The target is a toxin from Actinomycetes, or possibly one domain of it. Its binding site spans strands, loops and parts of helices, and the binder is a nanobody.

Target sequence: MRVYILPRVHKRHPELTDEDVLTAFHSVMVDARRNNETWVCIGLDSRGRNVEIVYKQIGEDVLIYHAMTPPTKKIKTELAKRRY

Starting nanobody: EVQLVESGGGLVQTGGSLRLSCTASGSIGNFLSMGWYRQVPGTQYELVAGIMFGGRLKYEDSVKGRFTISRDNAKNTLYLQMNSLKPEDTGMYYCAGFLRSTMDFSWGQGTQVTVSS

Here is the predicted structure of the unmutated complex.
Amino acid sequence: MRVYILPRVHKRHPELTDEDVLTAFHSVMVDARRNNETWVCIGLDSRGRNVEIVYKQIGEDVLIYHAMTPPTKKIKTELAKRRY
Amino acid sequence: EVQLVESGGGLVQTGGSLRLSCTASGSIGNFLSMGWYRQVPGTQYELVAGIMFGGRLKYEDSVKGRFTISRDNAKNTLYLQMNSLKPEDTGMYYCAGFLRSTMDFSWGQGTQVTVSS
Repeated sequence: MRVYILPRVHKRHPELTDEDVLTAFHSVMVDARRNNETWVCIGLDSRGRNVEIVYKQIGEDVLIYHAMTPPTKKIKTELAKRRY
Repeated sequence: EVQLVESGGGLVQTGGSLRLSCTASGSIGNFLSMGWYRQVPGTQYELVAGIMFGGRLKYEDSVKGRFTISRDNAKNTLYLQMNSLKPEDTGMYYCAGFLRSTMDFSWGQGTQVTVSS
């Protein structure tokens, strides 16, 4: 599995390094599927910060196109509304 | 509002086993996901194992085949069975979960696991 991070992630959130985002992605404990192979999730980065991540699954590979800390109420609400 | 309390840590020899417990003060069903993180002081937190939404299990690669996460809804308890322990498993183990009602994580205080050679 290869994980790619779009450049716009660090441009919009310069406090997040690629290492911070990758660490958070590998530590995700809560997630929800959106439409069109898109996922939202929250993980824990190397500094112990909660990081929201939005990514697209492409085969066995992952494209992360959004990450920020702290998580927004919008993403937290989306996760909390998830149903079985 | 919902407290998580870990127990079951301790000192154990290489090759031994421990079972960690995490008891919730409220209904465990209010968590969308629950899991165990660990940290050796001075290092980053690692997700050890998680029960994701819908029951999907996630394990860190180094613990696959040795650790088993499970939960008992009747007892409001999350478990981590740790077998074939190694010195590199030493650390503070934290129970955590994402709570629907607060839309945020709850964390326990941690329980120490020390694996001697």

All structures and outcomes here are computed, and none has been tested experimentally. Numbering runs sequentially along each chain, without an antibody scheme. Each round alters the reference, the best design so far. Swapped residues are always the nanobody's, and their contact partners the target's.

Round 1. What does G50A/F53T do to the starting design? In CDR2, Gly50 has no lasting contact, while Phe53 rests against the target's Arg82, Arg83 and Tyr84.

Result: The pair is predicted to improve binding and becomes the reference. Ala50 grazes Met29, and Thr53 keeps Tyr84 while hydrogen-bonding to the Asp31 backbone. That polar anchor may help, though neither swap is tested alone.

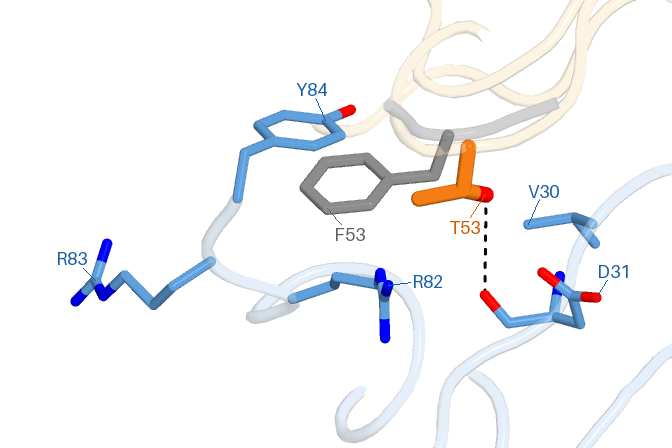
F53T beside target Asp31 and Arg82 to Tyr84, with the old side chain gray, the new one orange and target residues blue. These views use one predicted model apiece and draw its polar contacts as dashes; only those that persist from model to model count as bonds in the text.

Round 2. How does L32S/G35L/R100L/D104V fare? In CDR1, Leu32 contacts Ala80 and Gly35 brushes Met29. In CDR3, Arg100 hydrogen-bonds to the Ala80 and Arg82 backbones, and Asp104 forms a salt bridge with Lys76.

Result: It ranks far lower. The nanobody shifts, with Leu35 against Met29, Leu100 against Ala80 and Ser32 just reaching Arg83. Hydrophobic side chains cannot replace the lost hydrogen bonds and salt bridge, a plausible cost.

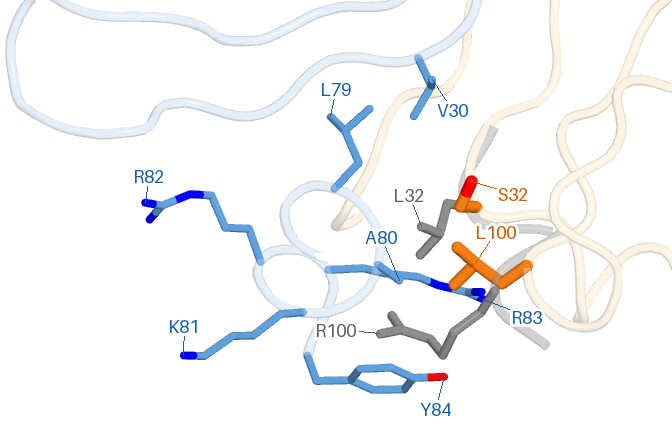
R100L and L32S near target Ala80, Arg82 and Arg83.

Round 3. What follows from M52S/F98L? Met52 lies against the target's Val28 and Met29, and Phe98 against Val30 and Leu79.

Result: The variant comes out far behind in the prediction. Ser52 retains only Met29, Leu98 skims Val30, Ile42 and Leu79, and the nanobody moves. Shrinking both side chains may remove too much hydrophobic contact in this setting.

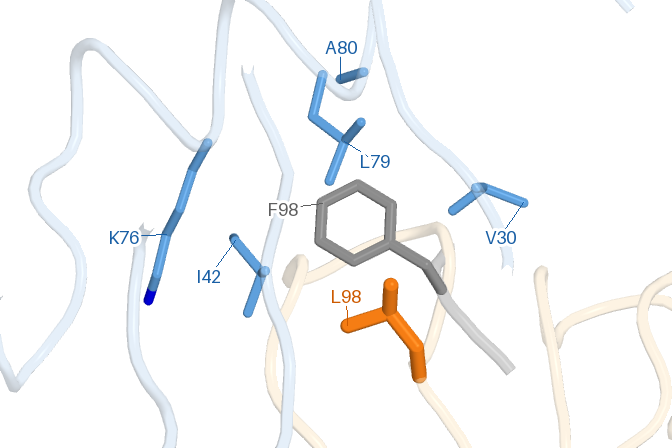
F98L among target Val30, Ile42 and Leu79.

Round 4. What is the effect of S33L/K58S/D104N/F105V? Ser33 and Lys58 hydrogen-bond to the backbones of Met29 and Val28, respectively. Asp104 pairs with Lys76, and Phe105 sits among Met29, Val30, Ile42 and Asn50.

Result: These swaps are predicted to impair binding severely, and no reliable placement emerges. Giving up polar anchors and an aromatic ring together may be responsible.

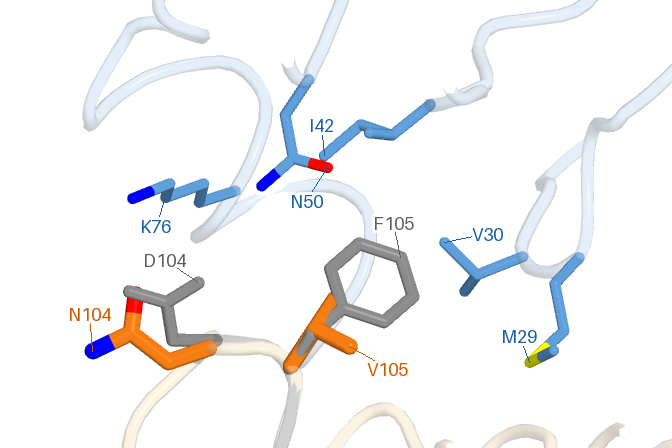
F105V and D104N laid onto the earlier pose, near target Ile42, Asn50 and Lys76.

Round 5. Where does S33A/G54Y/F98L/R100K land? Ser33 bonds to the Met29 backbone, Gly54 grazes Tyr84, Phe98 meets Val30 and Leu79, and Arg100 bonds to the Ala80 and Arg82 backbones.

Result: It ranks far lower, with its position on the target uncertain. Alanine lacks serine's hydroxyl and lysine lacks arginine's forked hydrogen-bonding tip, but no contacts are available to confirm a cause.

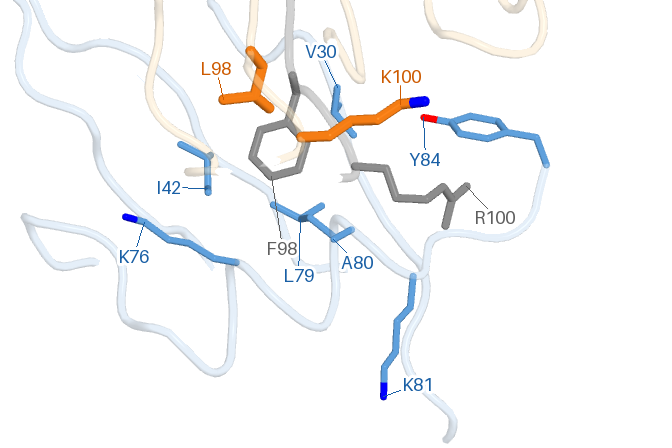
F98L and R100K near target Val30, Leu79 and Ala80.

Round 6. What happens with A50P/R56L/F98N/D104A? Ala50 lightly touches Met29, and Phe98 contacts Val30 and Leu79. Arg56 and Asp104 form salt bridges with Asp31 and Lys76, respectively.

Result: The set is predicted to destabilize the complex greatly, leaving no trustworthy arrangement. Removing the charge pairs and putting polar asparagine beside a hydrophobic patch could both contribute.

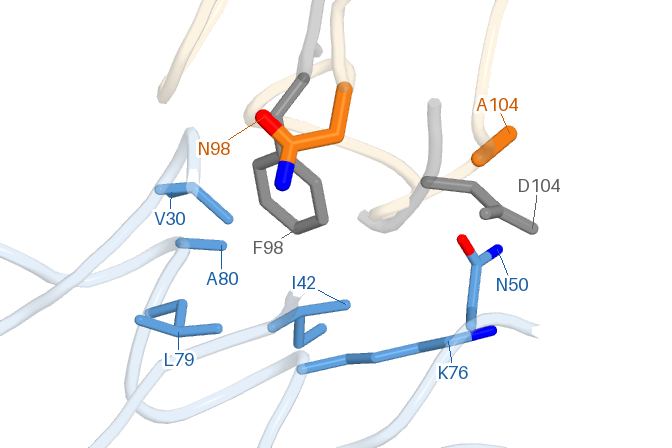
F98N and D104A laid onto the earlier pose, near target Val30, Lys76 and Leu79.

Round 7. How does D104K/F105Y compare? Asp104 pairs with the target's Lys76, while Phe105 contacts Met29, Val30, Ile42 and Asn50.

Result: The pair comes out behind in the prediction. Tyr105 gains hydrogen bonds to the Met29 and Ile42 backbones, but Lys104 merely brushes Asn50. The likelier liability is the charge reversal, which breaks the bridge to Lys76.

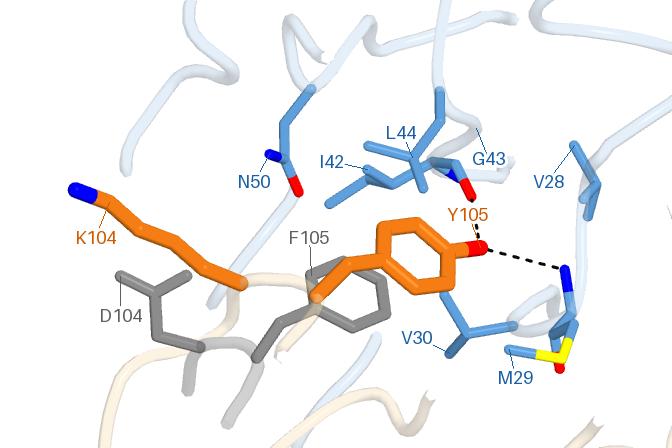
F105Y and D104K beside target Met29, Ile42, Leu44 and Asn50.

Round 8. What does T53F/R100E change? Thr53 bonds to the Asp31 backbone and touches Tyr84, and Arg100 bonds to the Ala80 and Arg82 backbones.

Result: It is predicted to impair binding. Phe53 returns to Arg82 and Arg83, and Glu100 forms a salt bridge with Arg83. These gains apparently fail to repay the lost backbone bonds.

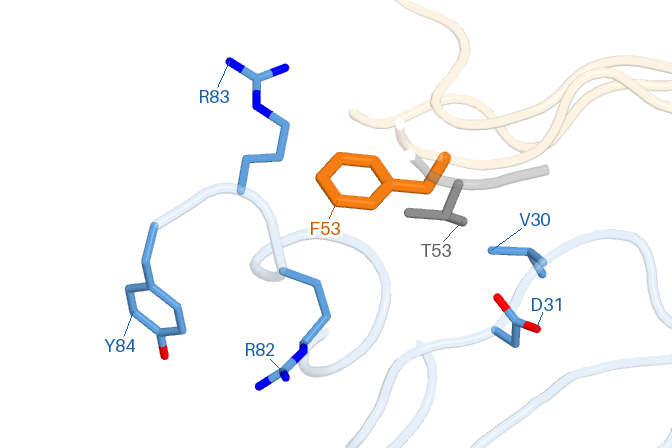
T53F near target Asp31, Arg82 and Arg83.

Round 9. How does L32T/T53A/R56K/R100P perform? Leu32 contacts Ala80 and Arg56 pairs with Asp31, while Thr53 and Arg100 hold their backbone hydrogen bonds.

Result: The variant ranks lower. Thr32 skims Val30, Ala53 meets Arg82 and Tyr84, and Pro100 meets Ala80. Lys56, though still positive, finds no lasting partner. The lost polar links probably matter.

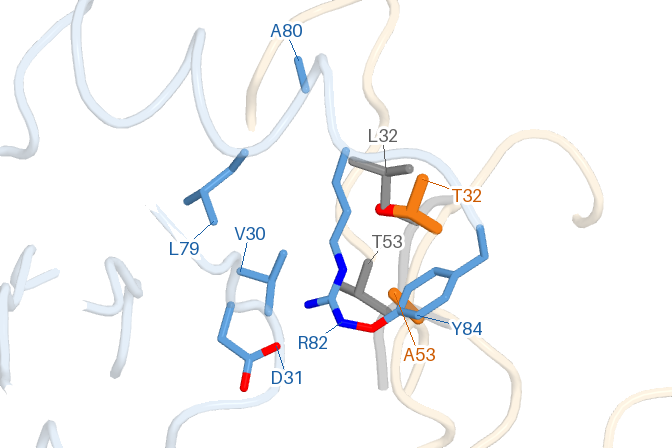
T53A and L32T near target Val30, Arg82 and Tyr84.

Round 10. What comes of S33H/G35A/G54A/G97E? Ser33 bonds to the Met29 backbone and touches Val30. Gly35 and Gly97 graze Met29, and Gly54 grazes Tyr84.

Result: The prediction puts it far behind. His33 preserves serine's contacts, but the other new residues make none that persist. The nanobody shifts, and its framework Tyr37 loses Met29 and a bond to Ser27. Crowding where the glycines sat is one possible explanation.

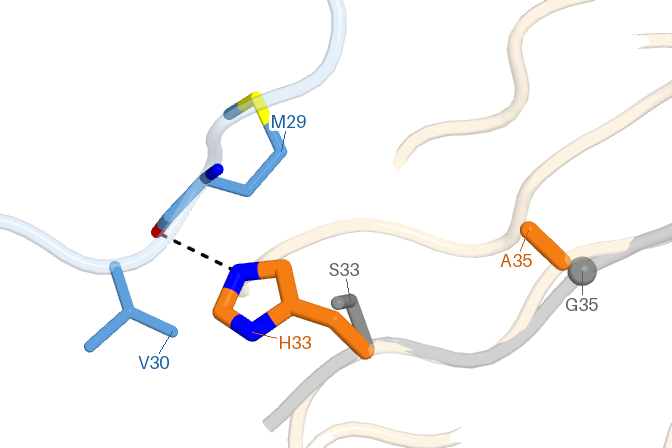
S33H and G35A near target Met29 and Val30, with the old binder laid onto the new pose.

Round 11. What does S33G/G54L/K58R/R100L bring? Gly54 brushes Tyr84, while the others bond to target backbone: Ser33 at Met29, Lys58 at Val28, and Arg100 at Ala80 and Arg82.

Result: It is predicted to destabilize the complex. Arg58 adds a bond to the His26 backbone, Leu54 reaches Arg83 and Tyr84, and Leu100 contacts Ala80 and Arg83. The hydrogen bonds forfeited at 33 and 100 may outweigh these additions.

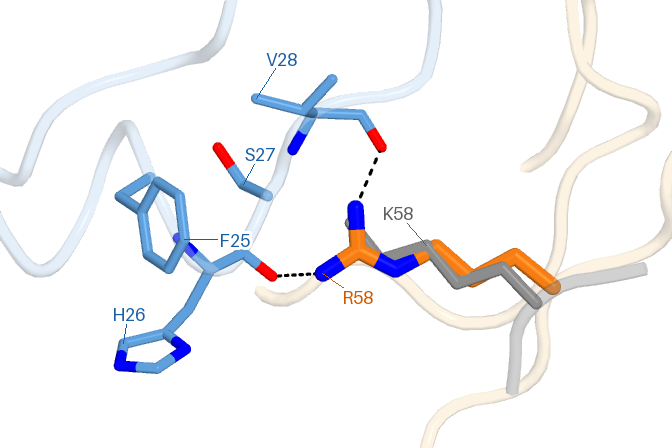
K58R beside target His26, Ser27 and Val28.

Round 12. How does G29S/M52S/A96P/F105Y fare? The nanobody's Gly29 has no regular partner. Met52 contacts the target's Val28 and Met29, Ala96 grazes Met29, and Phe105 meets Met29, Val30, Ile42 and Asn50.

Result: The variant comes out ahead in the prediction and becomes the reference. The nanobody settles differently, with Pro96 against Leu44 and Tyr105 against Gly43, Leu44 and Asn50. Its framework Tyr45 gains a backbone-to-backbone bond with Ser46, although Ser33 loses its bond to Met29. Ser29 stays free and Ser52 only skims Met29. Closer fit around Leu44 may explain the gain. M52S and F105Y both appeared in losing variants, so context evidently matters.

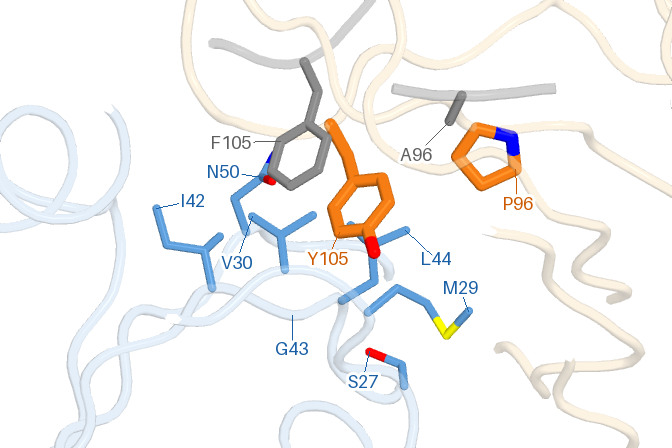
F105Y and A96P around target Gly43, Leu44 and Asn50.

Round 13. What is the effect of L57F/K58L/R100W/Y105L? Leu57 grazes Met29, and Arg100 now only brushes Tyr84. Lys58 bonds to the His26 and Val28 backbones, and Tyr105 lies against Gly43, Leu44 and Asn50.

Result: It ranks far lower, without a dependable binding position. Leucine can supply neither lysine's hydrogen bonds nor tyrosine's broad ring, which may account for the drop.

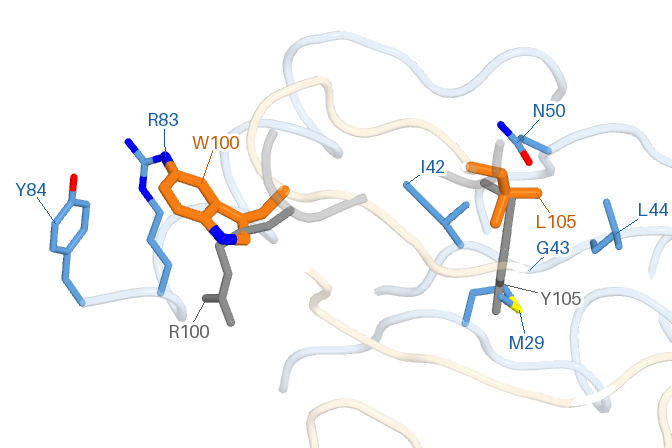
Y105L and R100W near target Leu44, Asn50 and Tyr84.

Round 14. Where does S33M/P96E/F98N/Y105W land? Ser33 touches Met29, Pro96 touches Leu44, Phe98 contacts Val30 and Ile42, and Tyr105 covers Gly43, Leu44 and Asn50.

Result: A large impairment of binding is predicted, and the docking is unresolved. Glutamate and asparagine probably suit these hydrophobic partners poorly, while tryptophan's own effect cannot be separated out.

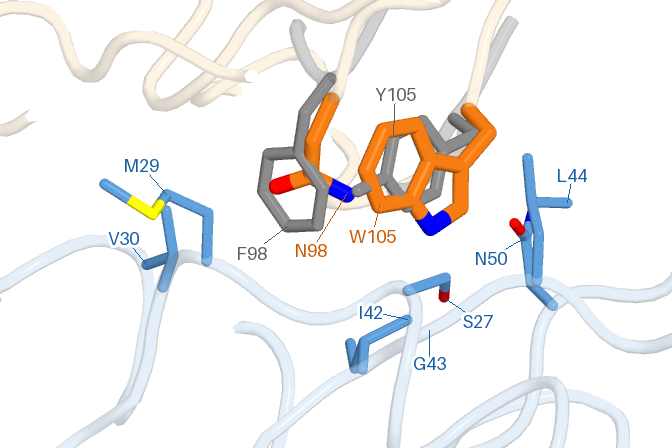
Y105W and F98N near target Val30, Ile42 and Leu44.

Round 15. What follows from N30S/T53Y/G54N/F98L? The nanobody's Asn30, Thr53 and Gly54 make no lasting contact in this reference, while Phe98 meets the target's Val30 and Ile42.

Result: The set is predicted to stabilize the complex and becomes the reference. Tyr53 rests against Val30 and Tyr84 and hydrogen-bonds to Arg82. Ser30 and Asn54 stay free, and Leu98 just reaches Val30. Elsewhere, Arg56 gains a bond to the Met29 backbone and Asp104 one to Asn50. Tyrosine plausibly helps by putting an idle position to work, though it is not tested alone.

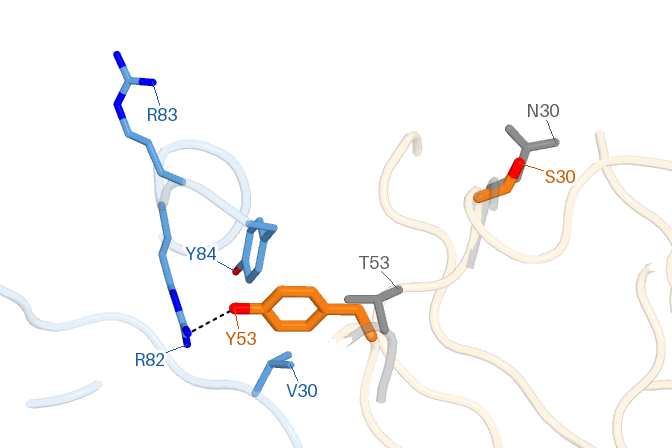
T53Y and N30S near target Val30, Arg82 and Tyr84.

Round 16. How does L32I/K58I/L98V/Y105L compare? Leu32 contacts Val30 and Tyr84, and Leu98 skims Val30. Lys58 bonds to the His26 and Val28 backbones. Tyr105 bonds to the Ile42 backbone and covers Gly43, Leu44 and Asn50.

Result: It comes out far behind in the prediction. Ile32 keeps its partners and Val98 meets Met29, but Ile58 only grazes His26 to Val28, and Leu105 retains just Leu44 and Asn50. Losing the hydrogen bonds at 58 and 105 is the likely cost.

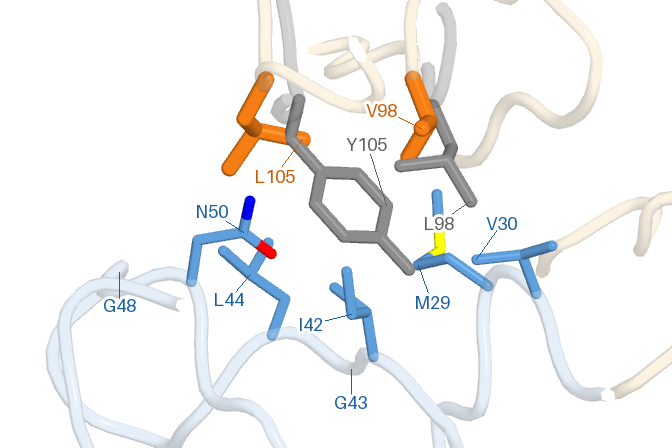
Y105L and L98V near target Met29, Ile42, Leu44 and Asn50.

The best design is that of round 15, which also carries the swaps of rounds 1 and 12, with tyrosine superseding threonine at 53. It ranks far higher than the start, and its interface is confidently predicted.

Final nanobody: EVQLVESGGGLVQTGGSLRLSCTASGSISSFLSMGWYRQVPGTQYELVAAISYNGRLKYEDSVKGRFTISRDNAKNTLYLQMNSLKPEDTGMYYCPGLLRSTMDYSWGQGTQVTVSS

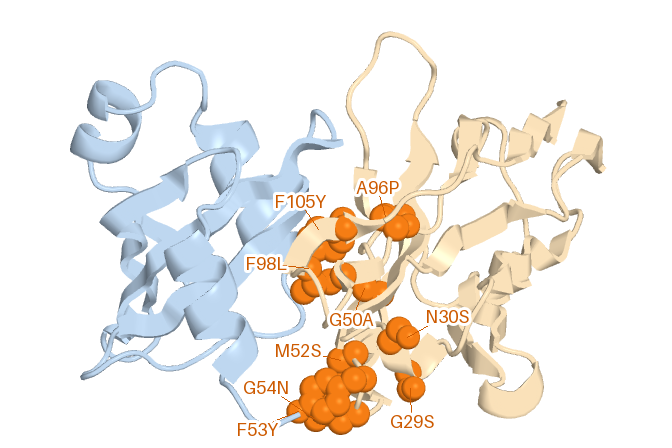
The final complex, with the target pale blue, the binder pale orange and side chains that differ from the start as orange spheres.

The predictions favor a binder that covers the target's hydrophobic Met29, Val30, Ile42 and Leu44 while hydrogen-bonding to nearby backbone. Tyrosine offers both ring and hydroxyl, at nanobody position 105 against target Ile42 to Leu44, and at 53 against Val30, Arg82 and Tyr84. Nanobody Pro96, Tyr37 and Trp107 surround Leu44, and small residues at 33, 50 and 52 meet Met29. Nonpolar Leu32 suits Val30 and Tyr84, and Met103 suits Leu79 and Ala80. The favored polar anchors are a long donor at 58 for the His26 and Val28 backbones, arginine at 56 for the Met29 backbone, and an acid at 104 for Lys76.

The predictions disfavor aliphatic residues at 58 or 105, loss of the negative charge at 104, and asparagine at 98. Every variant replacing Ser33 or Arg100 also fell behind, although Arg100 has no substantial contact in the final design. Because swaps always came in groups, these preferences remain inferences.